# Side-chain swaps in a minibinder against a DUF7253 domain-containing protein

The starting design was a 63-residue helical minibinder that rested its second and third helices against the target, a DUF7253 domain-containing protein. All structures and binding effects described here were computed with a model rather than measured.

Target sequence: MARFYGNIGFAESVETGPDVWEDVIVEQPYFGDVLRATRDQSYGENINPNVGVVGNSISIVADDRALNAFHTMRYIKWAGERWLISEFEVQYPRLILRLGGRYNGPTPAA

Starting design: EPYYEFDSHEELERALKREAAKYPKSEDSRRFYRQLLRNVRKGAYLPVLIIIFRNFVKFVKKQ

Folding the sequences together gives this model.
């Protein structure tokens, strides 16, 4: 089980003009652990049995922001990529975040 | 903003179902309610579930 330390992107609404609101991404780092995929991965398929589909989950140590702003969470950075979160499980004091597809939306301003 | 207090997962489940029925629903909102409901039914730590529920309801009402 590998240790996790990486940024999570949260959407925040920012007023950019009179009555004009835009979502921007604010990143914050989290500690946790990288969890391996379950055995229900399809690596026994007839055509190519040595190719596994590895769905990773990441357990983070949740803080107040992760809990209060969870509904704004857009991605988690891992392995050089930004990942959508397809499922979540509450295992206090951890949140288990299942990685989905790649995130292609806005990123933090430089 | 409404304040929600719950003494049990059963109370939270009923409130979650009521809130899910009240509002116009984006696909993202429906998925979120479904995932939160699954956590309630699994018996996850209730105070955390309440926090997530309250903030999501508040967010949906502002949309």

The binder's helix 2 ran along the target strand from S86 to V90, and the following loop reached target V90 and Y92. Helix 3 lay against a short target helix carrying L67, N68, F70 and H71. Every residue cited with a number above 63 belongs to the target, and the rest belong to the binder. Each design was made from the baseline, the best design up to that point, and compared with it.

## Y45T and N55H

Binder Y45 had packed on target Y92, while N55 had hydrogen-bonded to target N68. With both swapped, computed binding went down sharply. The model found no reliable placement for the binder. Losing either the aromatic contact or the amide's hydrogen bond could have been responsible.

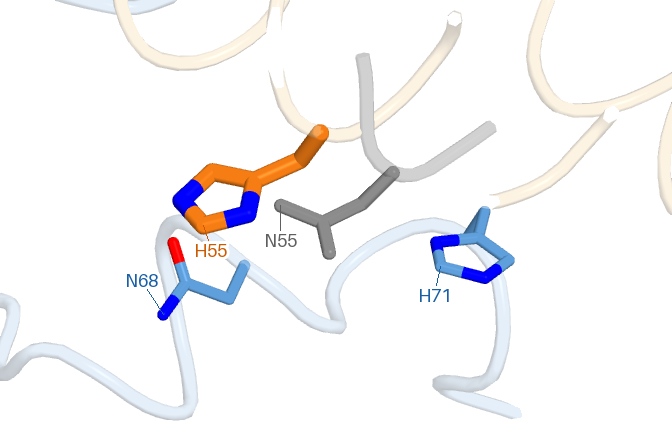
N55H beside target N68 and H71, with the old side chain in gray, the new one in orange and target residues in blue. The close-ups each come from a single predicted structure, whose polar contacts are dashed; the discussion ignores those that don't recur across predictions.

## A44M and N55T

In the baseline, loop residue A44 touched target V90, and N55 bonded to target N68. Predicted affinity fell with this pair. M44 packed on both E89 and V90, but T55 only grazed N68 and H71, and binder L36 and F56 lost their packing. Threonine may have been too short to replace the amide.

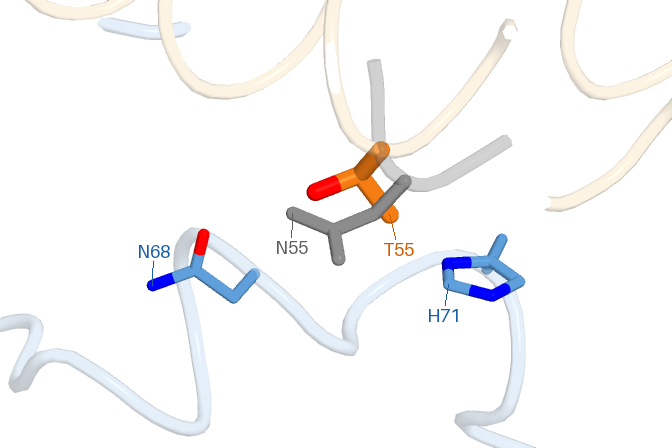
N55T beside target N68 and H71.

## N39Y and Y45I

Binder N39 had hydrogen-bonded to the backbone of target F88 and V90, and Y45 had rested on Y92. The swaps were predicted to impair binding severely. No dependable pose emerged. An asparagine amide can both donate to and accept from a strand's backbone, an arrangement that tyrosine probably could not copy.

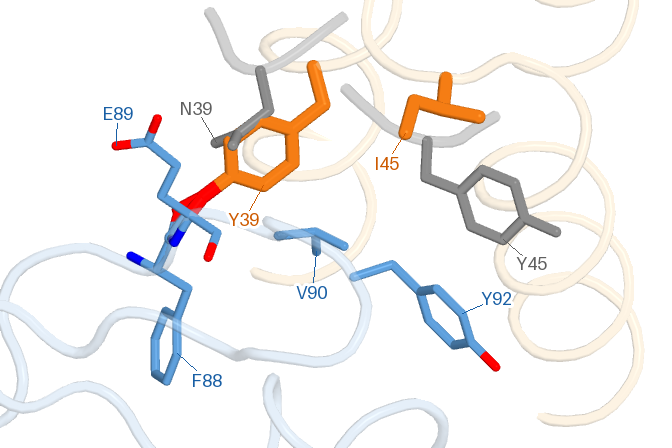
N39Y and Y45I with target F88, E89, V90 and Y92.

## Q35E and F56T

Q35 had bonded to the backbone of target S86 and packed on F88, while F56 had touched target H71. This design was predicted to be strongly deleterious, and its position was uncertain. Glutamate lacks the amide's donor and may have been repelled by target E87, although removing the F56 ring could also have mattered.

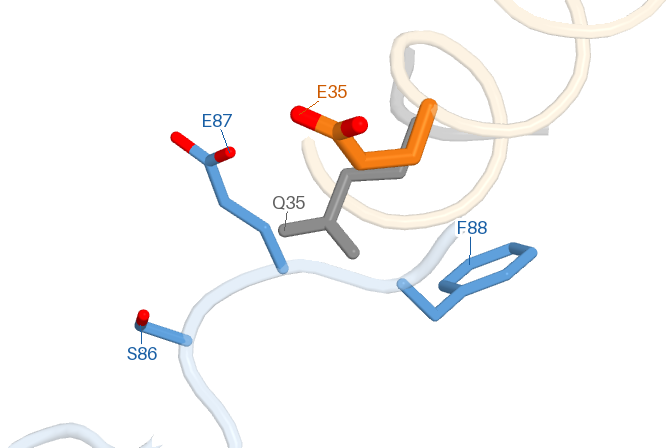
Q35E laid onto the baseline pose, near target S86, E87 and F88.

## Q35N and I52F

Q35, which met target S86 and F88, was shortened, and I52, which packed only on target F70, was enlarged. Predicted affinity rose, and this design became the baseline.

F52 reached a hydrophobic patch formed by L67, F70, F88, V90 and L95. N35 kept the S86 bond and also bonded to the F88 backbone. Fuller coverage of the patch, a closer fit to the strand, or both probably outweighed the packing lost at binder L36, I51 and N55.

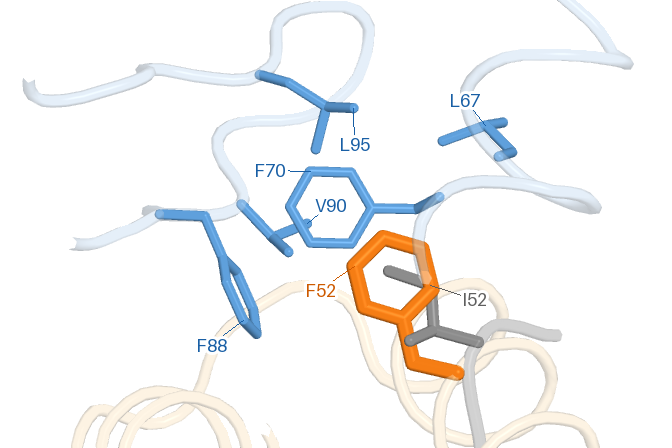
I52F among target L67, F70, F88, V90 and L95.

## F52N and N55E

F52 had covered the hydrophobic patch, and N55 had bonded to the target's N68 backbone and packed on H71. Computed binding went down steeply, leaving no trustworthy pose. Asparagine was probably too small and polar for the patch, and glutamate cannot donate a hydrogen bond to a backbone carbonyl.

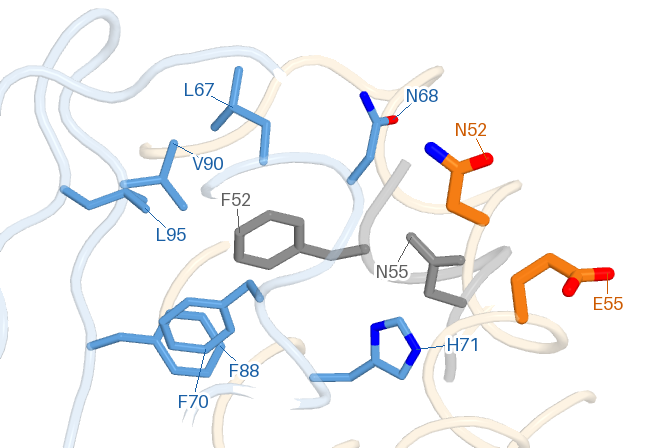
F52N and N55E laid onto the baseline pose, with target residues including L67, N68, F70, H71 and F88.

## N39Y and Y45L

This design replaced N39, bonded to the target strand, and put leucine where Y45 had met target Y92. The pair was predicted to be very harmful. The model could not settle on a complex. The result echoed the isoleucine version, which cast suspicion on the shared N39Y, though both designs also lacked the Y45 ring.

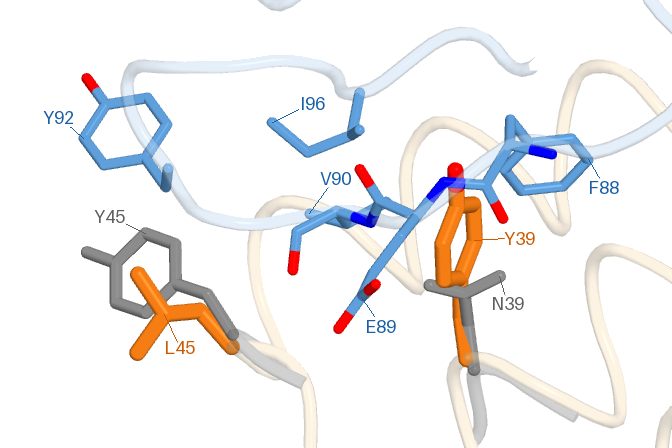
N39Y and Y45L laid onto the baseline pose, near target F88, E89, V90 and Y92.

## D28E and F59L

Binder D28 had made no steady contact, whereas F59 had packed on target H71. The swaps were predicted to be beneficial, and both were carried forward.

E28 only brushed H71 and R74, and L59 had no lasting contact. Nearby, N55 traded its N68 backbone bond for bonds to H71 and the L67 backbone, and I51 regained L67. The benefit may have come from helix 3 resettling, since the new side chains' own contacts explained little.

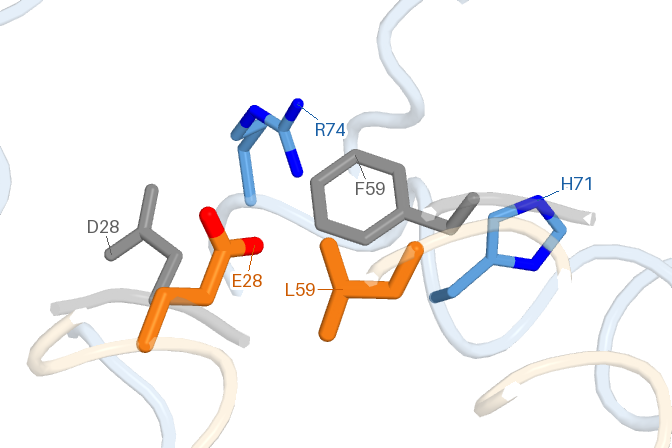
D28E and F59L with target H71 and R74.

## H9Y and F52I

H9, in helix 1, had no steady partner, while F52 lay on target L67, F70, F88 and L95. Predicted affinity fell a long way. Y9 stayed out of the interface, I52 reached only F70, and N55 went back to bonding with the N68 backbone. The loss of the ring from the patch was the likelier cause.

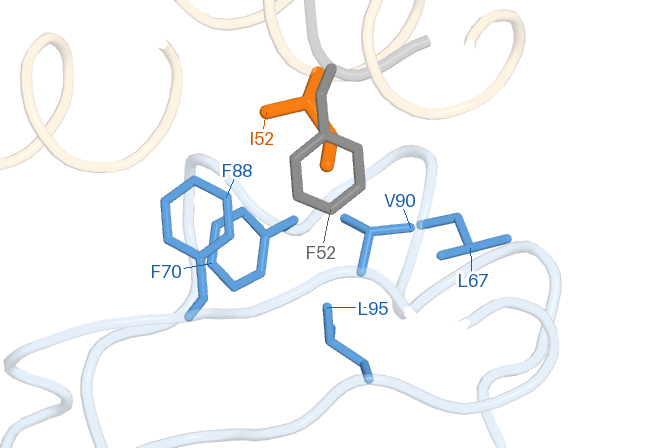
F52I among target L67, F70, F88, V90 and L95.

## L36Q and K42T

In helix 2, L36 had lightly touched target F88, and K42 had formed a salt bridge with target E89. These swaps were predicted to impair binding greatly, and no convincing complex formed. Threonine could not supply the positive charge, and glutamine may have disturbed the binder's own hydrophobic packing.

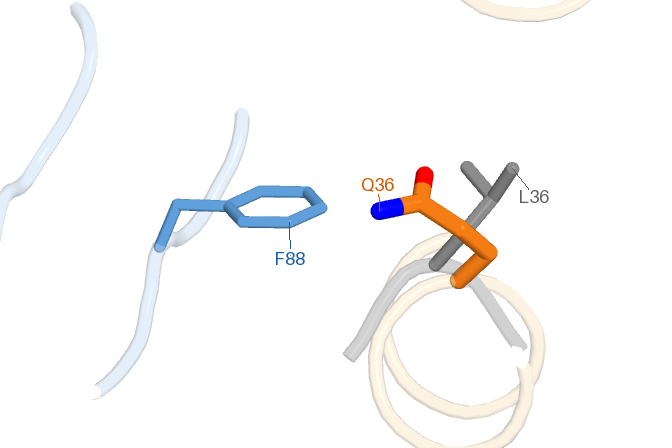
L36Q laid onto the baseline pose, next to target F88.

## E28L and N39Y

E28 had skimmed target H71 and R74, and N39 had bonded to the backbone of F88 and V90. Computed binding went down markedly. The binder again lacked a reliable position, this time with Y45 intact, which strengthened the inference that tyrosine did not fit at position 39.

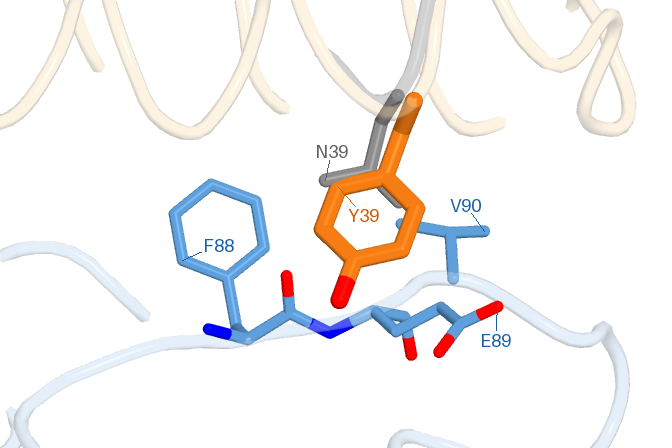
N39Y laid onto the baseline pose, against target F88, E89 and V90.

## E5K and N35L

Binder E5 had no regular target contact, while N35 bonded to the target's S86 backbone and packed on E87 and F88. The combination was predicted to be deleterious. K5 found no partner, and L35 kept the packing without the hydrogen bond. Binder R31 gained a bond to the I85 backbone, but L49, I51 and F52 each lost some packing. Leucine is close to asparagine in size, so the amide seemed to matter.

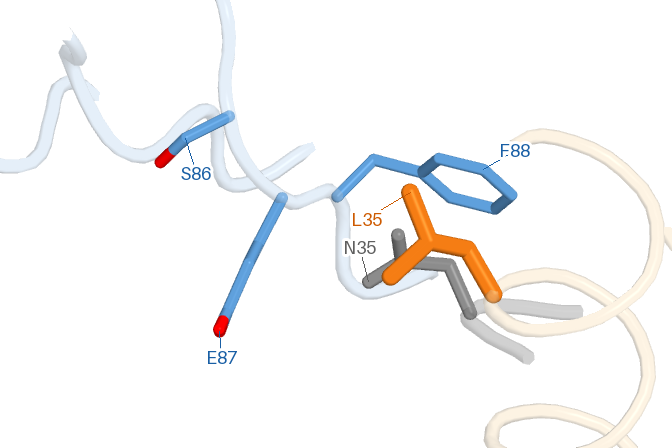
N35L beside target S86, E87 and F88.

## E28I and N55H

E28 had sat at the fringe near target H71 and R74, and N55 had bonded to H71 and the L67 backbone. Predicted affinity fell sharply, with no credible pose. Both designs carrying H55 had now behaved this way, suggesting that its bulkier ring could not reproduce asparagine's bonding geometry.

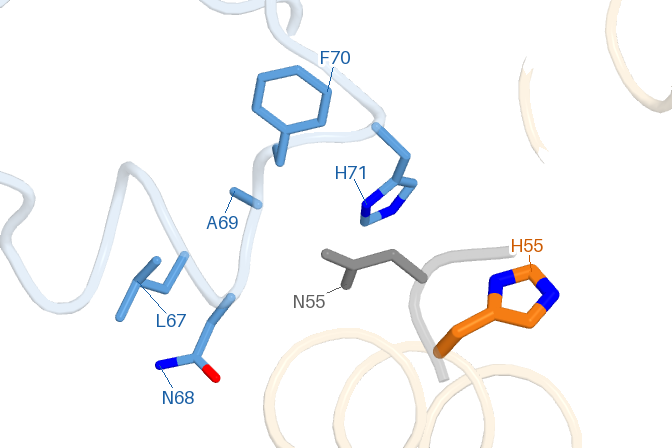
N55H laid onto the baseline pose, with target L67, N68, A69, F70 and H71.

## K25L and A44Q

Of these loop residues, K25 had no steady contact and A44 packed on target V90. Computed binding went up, and both swaps joined the baseline.

Q44 kept the V90 contact and hydrogen-bonded to E89, while L25 stayed off the interface. N35 regained the F88 backbone, F52 regained V90, and N55 added a bond to the F70 backbone. Glutamine's reach to E89 offered the most direct explanation, but it was not tested apart from K25L.

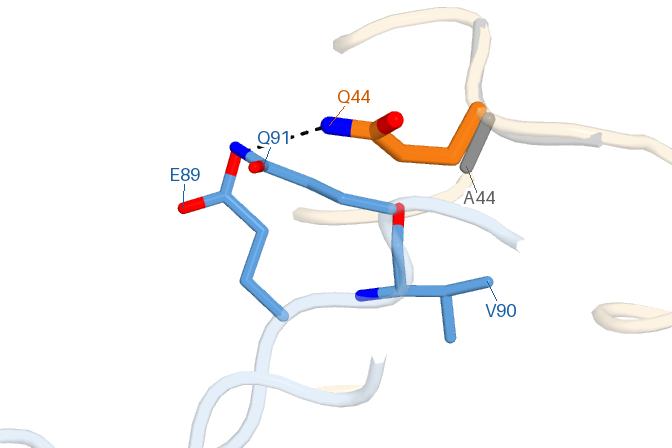
A44Q beside target E89, V90 and Q91.

## R31F and Q44R

R31 had only grazed target S86, whereas Q44 had engaged target E89 and V90. The pair was predicted to be strongly harmful. Yet F31 packed on I85, S86 and F88, and R44 made a salt bridge with E89 while keeping V90. Helix 3 may have been displaced, since I51 lost L67 and N55 lost F70, but the contacts did not explain so large a drop.

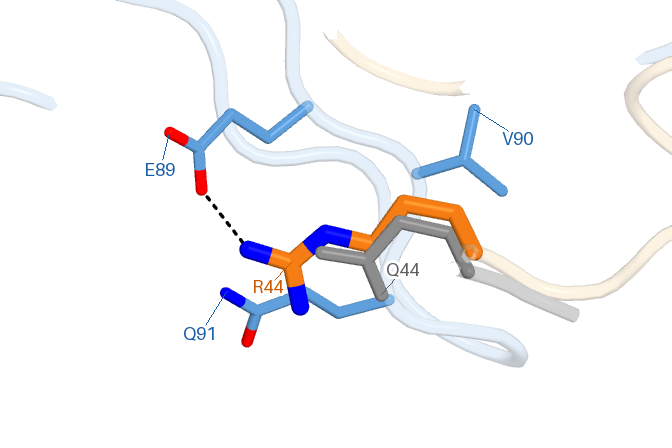
Q44R beside target E89, V90 and Q91.

## N39Y and I51Y

N39 had bonded to the target strand, and I51 had packed on target L67 and N68. With tyrosine at both positions, predicted affinity fell steeply. As in every design containing N39Y, the binder could not be placed with confidence, so any separate effect of Y51 was hidden.

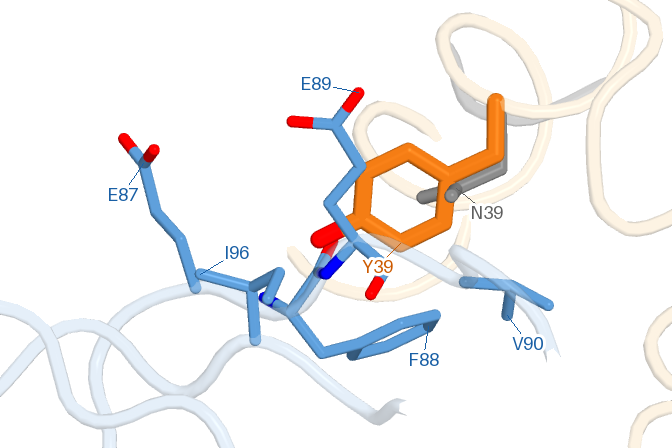
N39Y laid onto the baseline pose, near target E87, F88, E89 and V90.

## F32N and N35D

F32 had packed on target F70, H71 and F88, and N35 had bonded to the backbone of S86 and F88. The swaps were predicted to impair binding heavily, and the pose was unresolved. The design probably suffered from losing an aromatic contact, from placing a negative charge near E87, or from both.

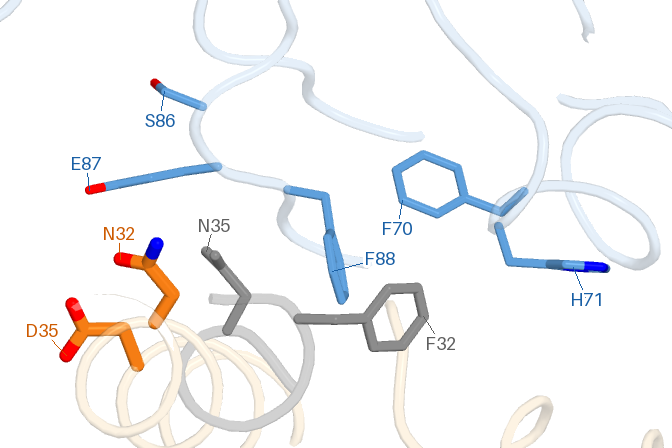
F32N and N35D laid onto the baseline pose, with target F70, H71, S86, E87 and F88.

## L49M and F52L

L49 had touched target V90, and F52 had spanned the hydrophobic patch. Computed binding went down. M49 still met V90, but L52 retained only F70 and F88, and N55 stopped packing on F70. Leucine appeared to offer suitable chemistry with too little reach.

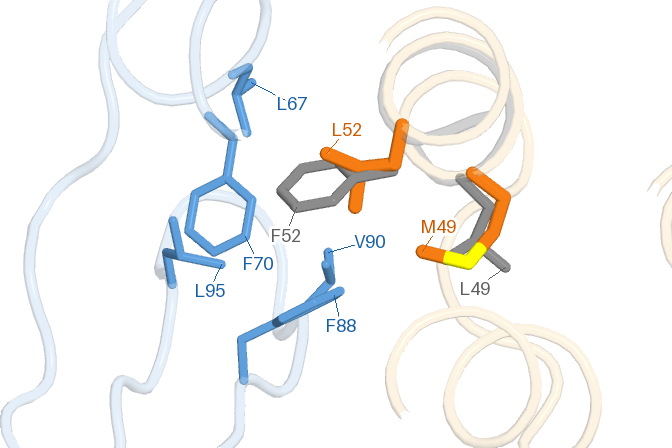
F52L and L49M among target L67, F70, F88, V90 and L95.

## The final design: K25L, D28E, Q35N, A44Q, I52F and F59L

The best design was the baseline reached with K25L and A44Q. Its predicted affinity had risen far above that of the start, and its interface was modelled with confidence.

Final sequence: EPYYEFDSHEELERALKREAAKYPLSEESRRFYRNLLRNVRKGQYLPVLIIFFRNFVKLVKKQ

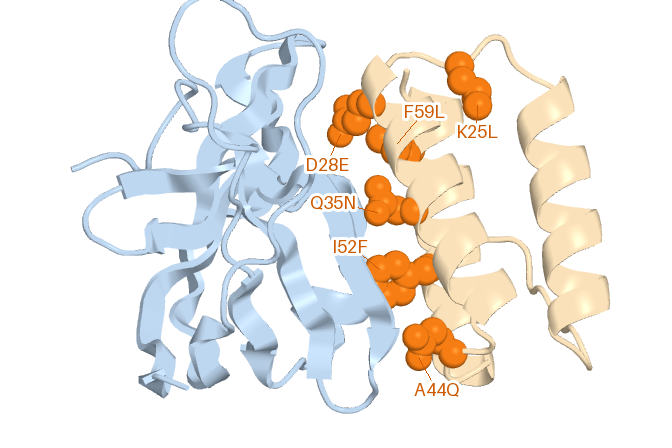
The whole final complex, with the target in pale blue, the binder in pale orange and side chains that differ from the start as orange spheres.

## What this target wants from a binder

Because swaps came in pairs, preferences at single positions remained inferences. The predictions favored phenylalanine at binder position 52, covering target L67, F70, F88, V90 and L95. F32, Y45, V48, L49 and I51 supplied the surrounding aromatic and aliphatic packing.

They also favored neutral amides: asparagines at 35 and 39 for the target strand's backbone, asparagine at 55 for the short target helix, and glutamine at 44 for E89. The positive side chains of R38 and K42 paired with target E87 and E89, while the ring at 59 was dispensable.

The predictions argued against smaller or polar residues at 52, tyrosine at 39, acids or leucine at 35, and histidine, threonine or glutamate at 55. With less certainty, they disfavored removing the rings at 32 and 45, or placing methionine or arginine at 44. Added contacts along the strand did not raise computed binding in designs where helix 3 also lost part of its hold without gaining packing of its own.